Scientist: The target is polyphenol oxidase from Pseudomonadota, possibly a single domain of it: MGAAHAGWRGLCGGVIERTLDAMTQRLRASGQEADPTWLAWLGPAIGPTCFEVGAEVRQAFIEAAQPGELPATQAAFVEGASADKFFADLYALARLRLARVGCTDVYGGGLCTMTDAERFYSYRRERTTGRMATLIWRAE

The starting minibinder is: RDVAEVRHFGDLVVALAARRPRSVRYLAAAYRLEPGRPRPTVVAILDFDNPSRPSRRLPDSVAAVLR

Folding the sequences together gives this model.
Amino acid sequence: MGAAHAGWRGLCGGVIERTLDAMTQRLRASGQEADPTWLAWLGPAIGPTCFEVGAEVRQAFIEAAQPGELPATQAAFVEGASADKFFADLYALARLRLARVGCTDVYGGGLCTMTDAERFYSYRRERTTGRMATLIWRAE
Amino acid sequence: RDVAEVRHFGDLVVALAARRPRSVRYLAAAYRLEPGRPRPTVVAILDFDNPSRPSRRLPDSVAAVLR
């Protein structure tokens, strides 16, 4: 089990792919299943109505996209208030990278830490807010 | 027990596990640490258990890790 911090730079640079590759290598080294089925959970993050980025961010994801990913990659960005700004869907972009490495059992998404201040803290909104934790464990 | 790390949020955290015969469980919690209190004040819990084994409670072992 493991977790990856997928800010837009890490996500675009392949942090999910590298994390799963490392976890697979560890299973092989321990003599366990070499080709597991992966489960993924998307923790609460800033949502696509609030995460405004510049055109250079969109271009980076387009340049990193595989040919079959391009339509969905473009759809993850919606034009913002000005021509050089876009709203980005980190959940959609993360699901694309998970799908790239064969992980389709994906849970979560559809939440926005910026608009739900009563439940969540957001680094972009406030740098000194409370904490949020992601925890994953094996039951019994 | 295997517990994923506690992080200060700025960006998305993706939790990953290999499917096993035993259930894998997940939660995300928003909380704050109060001066002079040993347990965190939990503001919200987001619990996406494996559909075959849902959970709606914060386990004591998980609460201890948040200190």

Colleague: All structures and outcomes here are computed predictions, untested by experiment.

Scientist: What does R22H do? Binder Arg22 only grazes target Ala139.

Colleague: The modelled interaction gets weaker, so the start remains the best design so far. The variant has no reliable placement, which leaves the cause unclear.

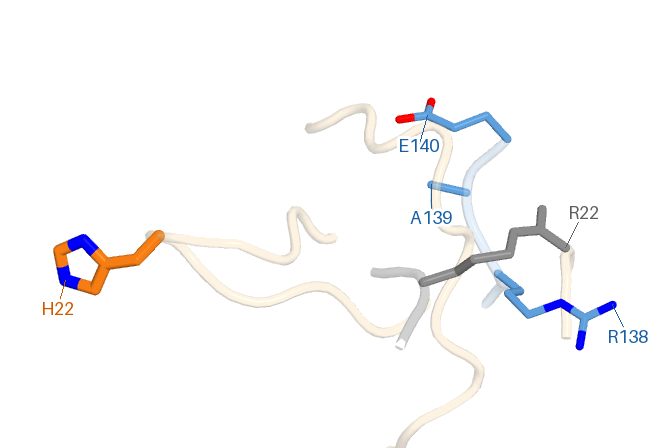
R22H on the earlier pose near target Arg138, Ala139 and Glu140, with the old side chain gray, the new orange and the target blue. Only one of the repeated predictions is pictured each time, with dashes for its possible hydrogen bonds; a bond that most other predictions lack is treated as absent in the text.

Scientist: And A28M? Binder Ala28, in the third strand, lightly touches target Pro44, Ala133 and Thr134.

Colleague: The prediction hardly moves, and Ala28 stays. Methionine reaches target Trp41, but the extra packing brings no evident benefit.

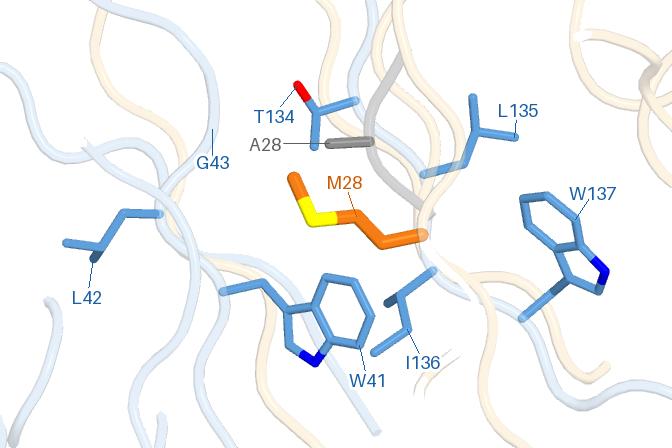
A28M near target Trp41 and Thr134, with the old binder laid onto the new pose.

Scientist: What about R22V/Y26E? Binder Arg22 brushes target Ala139, while binder Tyr26 rests against target Trp41.

Colleague: That variant comes out behind in the prediction and is dropped. Its placement is uncertain. Trading an aromatic ring for a charge beside tryptophan may hurt, but either edit could be responsible.

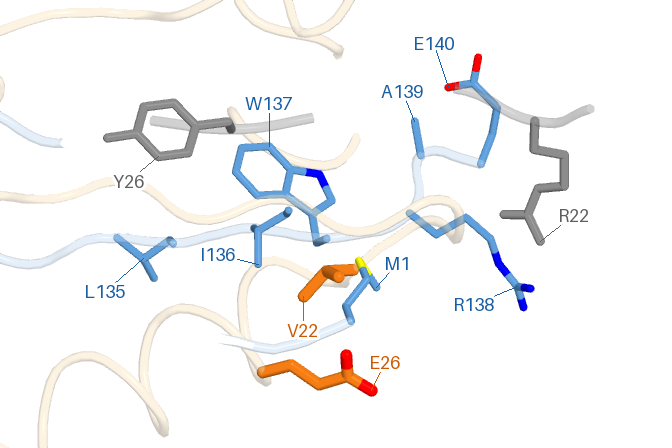
R22V/Y26E on the earlier pose, near target Met1, Arg138 and Ala139.

Scientist: How does H8Q/F9R fare? Binder His8 skims target Arg131 and Met132, and binder Phe9 lies against that arginine.

Colleague: The modelled interaction weakens, so neither edit is kept. With no dependable pose and both changed together, the cause stays open.

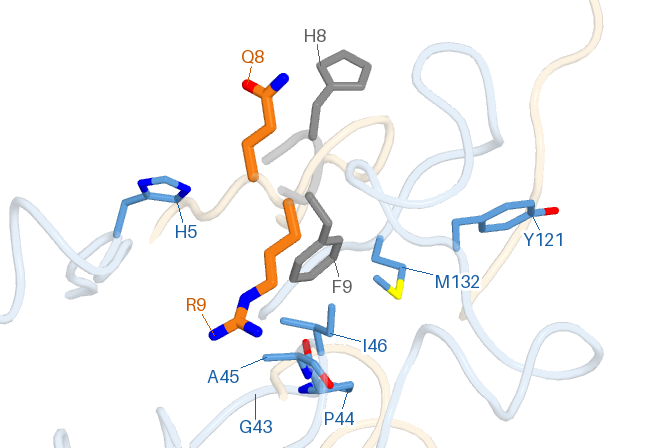
H8Q/F9R on the earlier pose, near target His5, Tyr121 and Met132.

Scientist: F48A removes a binder loop's ring from target Trp41. What happens?

Colleague: It comes out about level in the prediction, and Phe48 stays. Alanine only brushes target Leu39 and Tyr107. New contacts elsewhere, including binder Leu33 against target Arg131, may compensate.

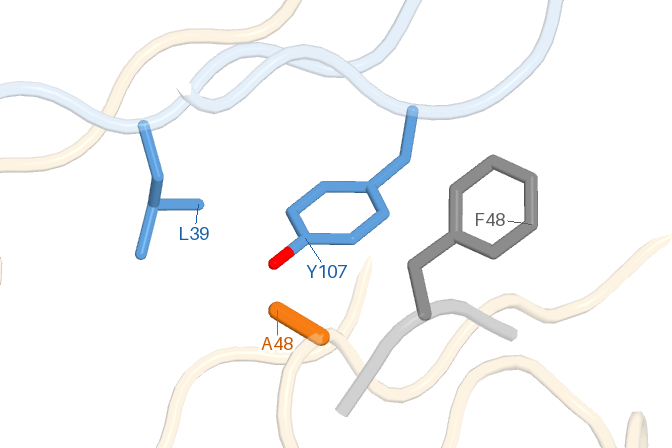
F48A near target Leu39 and Tyr107, with the old binder laid onto the new pose.

Scientist: And F9R/A44S? Binder Phe9 contacts target Arg131, and binder Ala44, in the fourth strand, contacts target Arg119.

Colleague: This comes out ahead in the prediction and becomes the best design so far. Binder Ser44 sits against target Trp41 and Pro44, binder Ala30 also reaches that tryptophan, and the binder's third strand pairs two residues further along the target. That rearrangement may outweigh placing binder Arg9 near the like charge of target Arg131, though neither edit can take sole credit.

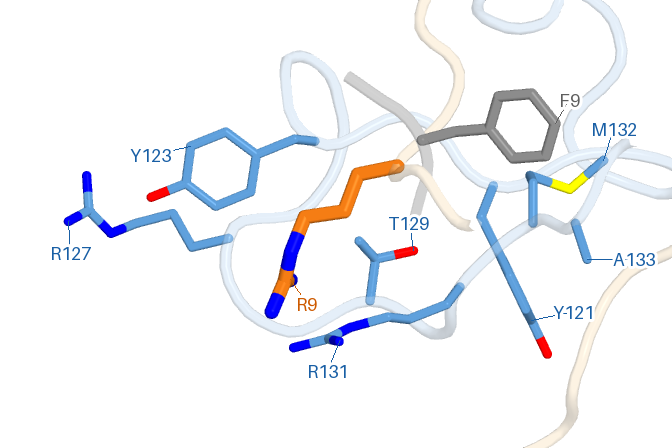
F9R near target Tyr123 and Arg131.

Scientist: On that design, what does Y26F do? Binder Tyr26 now lies against target Met1 and Arg138.

Colleague: The modelled interaction is essentially unchanged, so Tyr26 stays. Phenylalanine keeps both contacts, suggesting that the hydroxyl adds little.

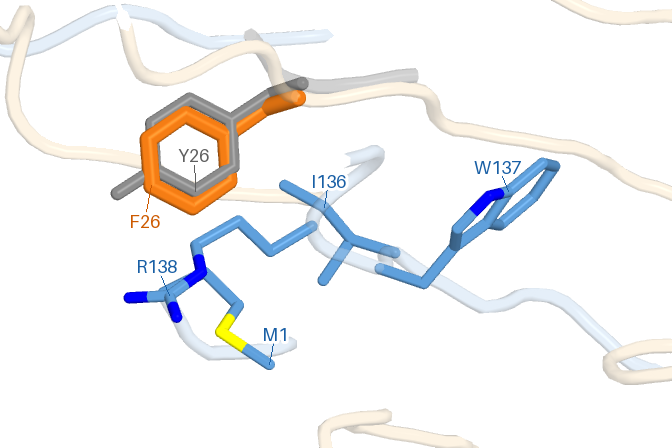
Y26F beside target Met1 and Arg138.

Scientist: What about S44T, where the binder's serine meets target Trp41 and Pro44?

Colleague: It falls far behind in the prediction, and Ser44 stays. No trustworthy pose emerges, but threonine's extra methyl may crowd a tight spot.

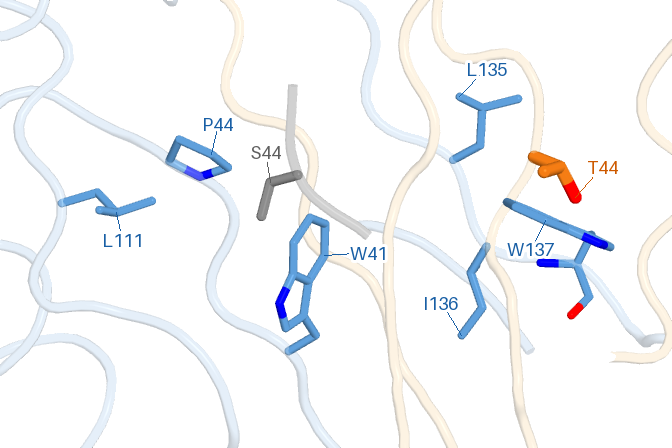
S44T on the earlier pose, near target Trp41 and Pro44.

Scientist: And L46F? Binder Leu46, on the same strand, touches target Trp41 and Tyr107.

Colleague: The prediction is about even, so Leu46 remains. The ring keeps those partners, but binder Ala30 loses target Trp41 and binder Phe48 loses target Tyr107. The added bulk seems merely to redistribute packing.

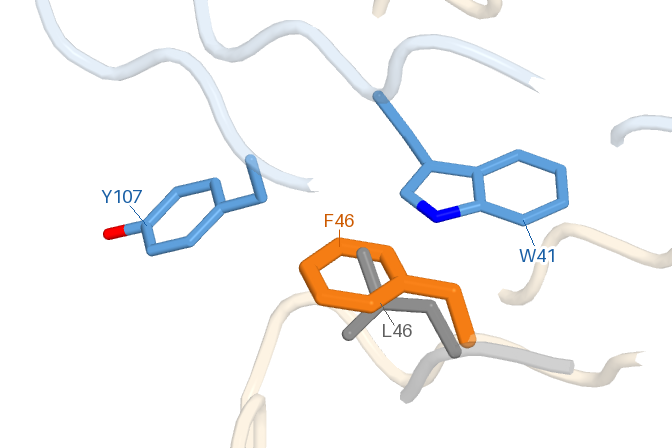
L46F beside target Trp41 and Tyr107.

Scientist: How about Y31V? Binder Tyr31, in the third strand, makes a backbone hydrogen bond with target Ala133 and leans on target Leu135.

Colleague: The modelled interaction gets much stronger, making this the best design so far. Valine keeps the bond and nestles against target Ala133, while binder Ile45 gains contact with target Trp137. Compact, beta-branched valine favors strands, which probably suits this close pairing.

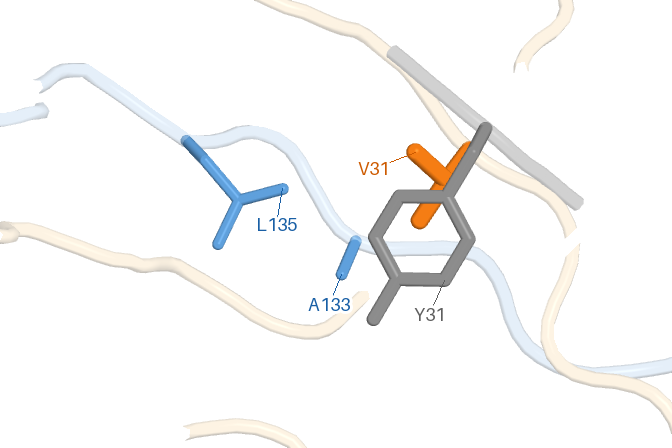
Y31V beside target Ala133 and Leu135.

Scientist: What does L12K do? Binder Leu12, in a loop, bonds to the backbone of target Ala6 and sits among target Leu42, Ala45, Leu90 and Tyr91.

Colleague: The variant comes out behind in the prediction, so Leu12 stays. Lysine lies along target His5, Ala6 and Gly7, without that backbone bond. The largely hydrophobic pocket probably disfavors a charge, and new bonds from binder Asp11 apparently cannot compensate.

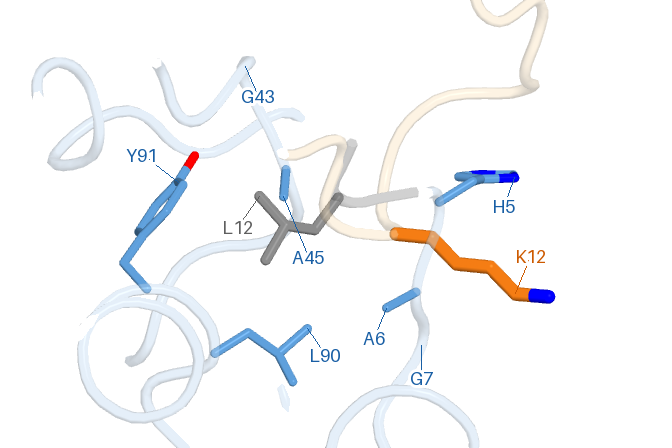
L12K near target Ala6, Leu90 and Tyr91.

Scientist: And A29L? Binder Ala29 pairs with the backbone of target Leu135 and touches target Trp137.

Colleague: The modelled interaction gets much weaker, and Ala29 is retained. Leucine keeps the bond and contacts both residues, but binder Ile45 and Leu58 lose target Trp137, and binder Leu33 loses target Met132. Its bulk may push neighbors away.

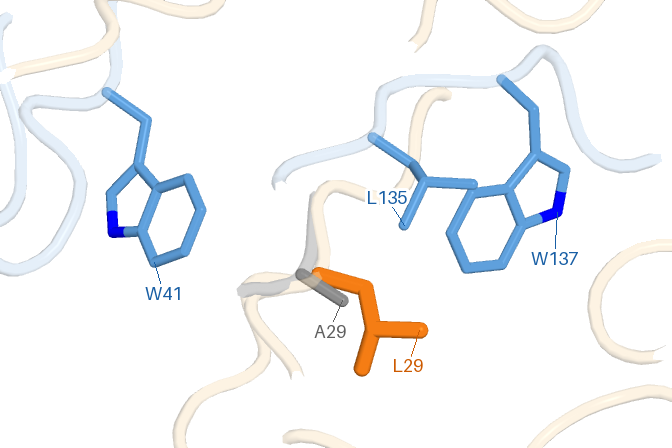
A29L near target Leu135 and Trp137.

Scientist: What about H8F/P51R? Binder His8 contacts target Met132 and Ala133 and hydrogen bonds to target Thr134. Binder Pro51 rests on target Tyr107.

Colleague: The pair lands far behind in the prediction and is discarded. Phenylalanine preserves backbone pairing with target Met132 but loses the threonine hydrogen bond, while arginine finds no steady partner. Either loss could matter.

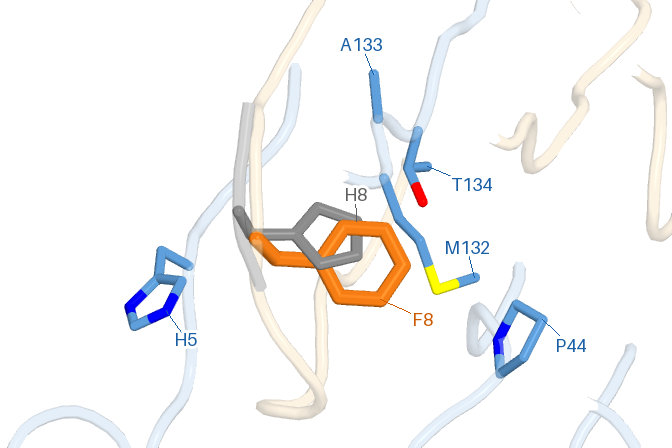
H8F beside target Met132, Ala133 and Thr134.

Scientist: How does I45S fare? Binder Ile45, in the fourth strand, contacts target Trp137.

Colleague: It comes out ahead in the prediction and is now the best design so far. Serine only grazes target Trp41, while binder Ser44 gains packing against target Pro44. A smaller residue may let the strand settle, though the contacts do not fully explain the gain.

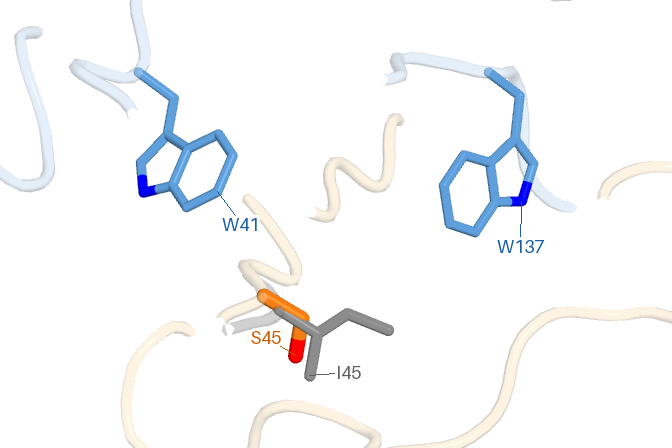
I45S near target Trp41 and Trp137.

Scientist: With binder Ser45 in place, what does A29L do? The alanine still bonds to target Leu135 and touches target Trp137.

Colleague: Again the modelled interaction is much weaker, so Ala29 stays. Leucine now loses the backbone bond and merely brushes target Trp41. Both backgrounds suggest there is little room here.

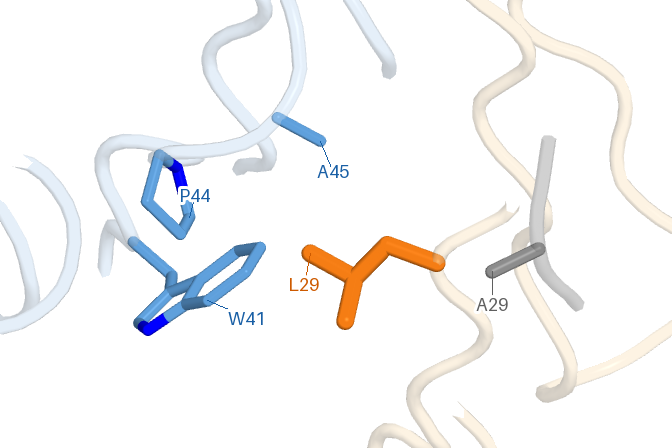
A29L near target Trp41 and Pro44, with the old binder laid onto the new pose.

Scientist: And S44A, restoring alanine where the binder's serine meets target Trp41 and Pro44?

Colleague: The prediction is about the same, and Ser44 is kept. Alanine holds both contacts, so small size seems to matter more than the hydroxyl. This hints that F9R contributed to the earlier paired gain, although the background has since changed.

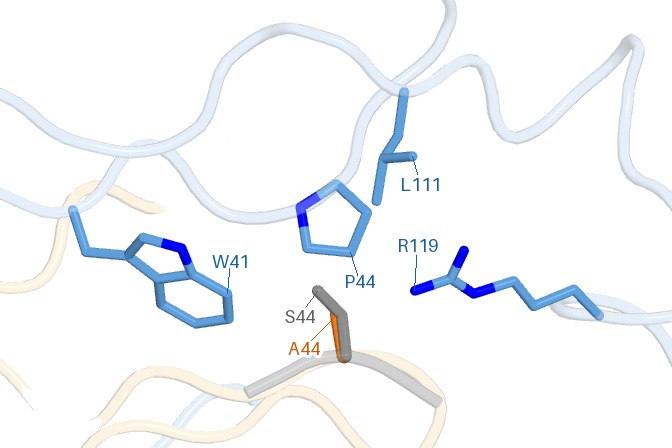
S44A beside target Trp41 and Pro44.

Scientist: What about V6A? Binder Val6, in the first strand, touches target Ala3 and His5 and pairs with the backbone of target Thr134.

Colleague: The modelled interaction holds roughly steady, and Val6 remains. Alanine loses target Ala3, and binder Asp11 and Val13 lose target His5. It keeps its own histidine contact and the backbone bond, which may be enough.

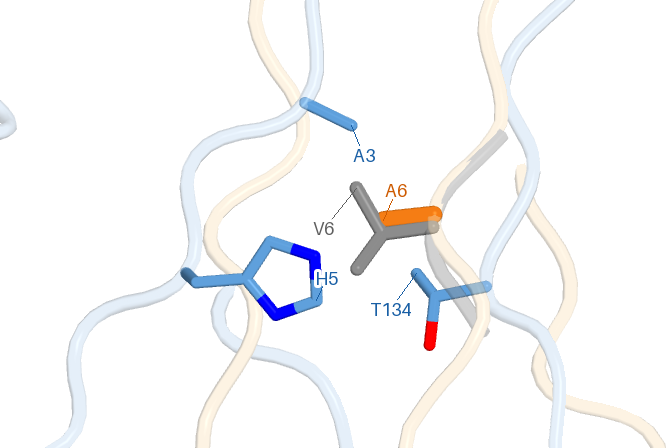
V6A near target Ala3, His5 and Thr134.

Scientist: Which design is best overall?

Colleague: The one carrying F9R/Y31V/A44S/I45S, which comes out far ahead of the start in the prediction and has a confidently modelled interface: RDVAEVRHRGDLVVALAARRPRSVRYLAAAVRLEPGRPRPTVVSSLDFDNPSRPSRRLPDSVAAVLR

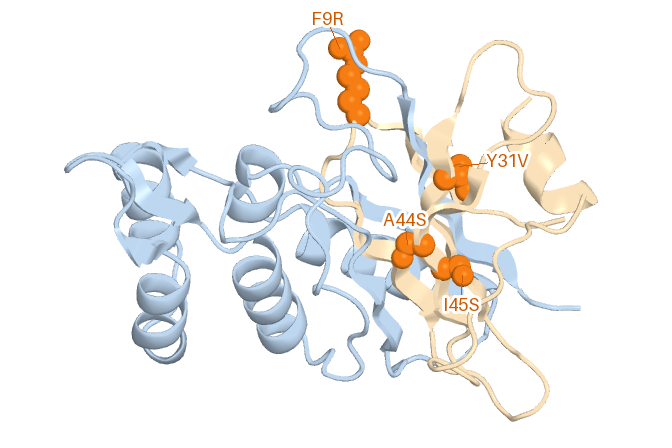
The final complex, with the target pale blue, the binder pale orange and side chains that differ from the start as orange spheres.

Scientist: So what does this target want from a binder?

Colleague: The predictions favor extensive backbone pairing. Binder residues 12 to 19 pair with target stretches around Ala4 and Trp41, while the binder's first and third strands flank the target strand around Leu135. Binder Leu12, Val14 and Leu16 supply hydrophobic packing, and binder Arg19 forms a salt bridge with target Asp105, though of these only Leu12 is varied.

On the binder, the predictions favor leucine over lysine at 12, valine over tyrosine at 31, alanine at 29, serine or alanine at 44, and serine over isoleucine at 45. Support for its His8, Arg9 and Pro51 comes only from paired edits, and its Arg22 is preferred to histidine for unclear reasons. Binder positions 6, 26, 28, 46 and 48 tolerate the single edits tried. Above all, the predictions argue against extra bulk at binder positions 29 and 44, and against a charge in the pocket holding binder Leu12.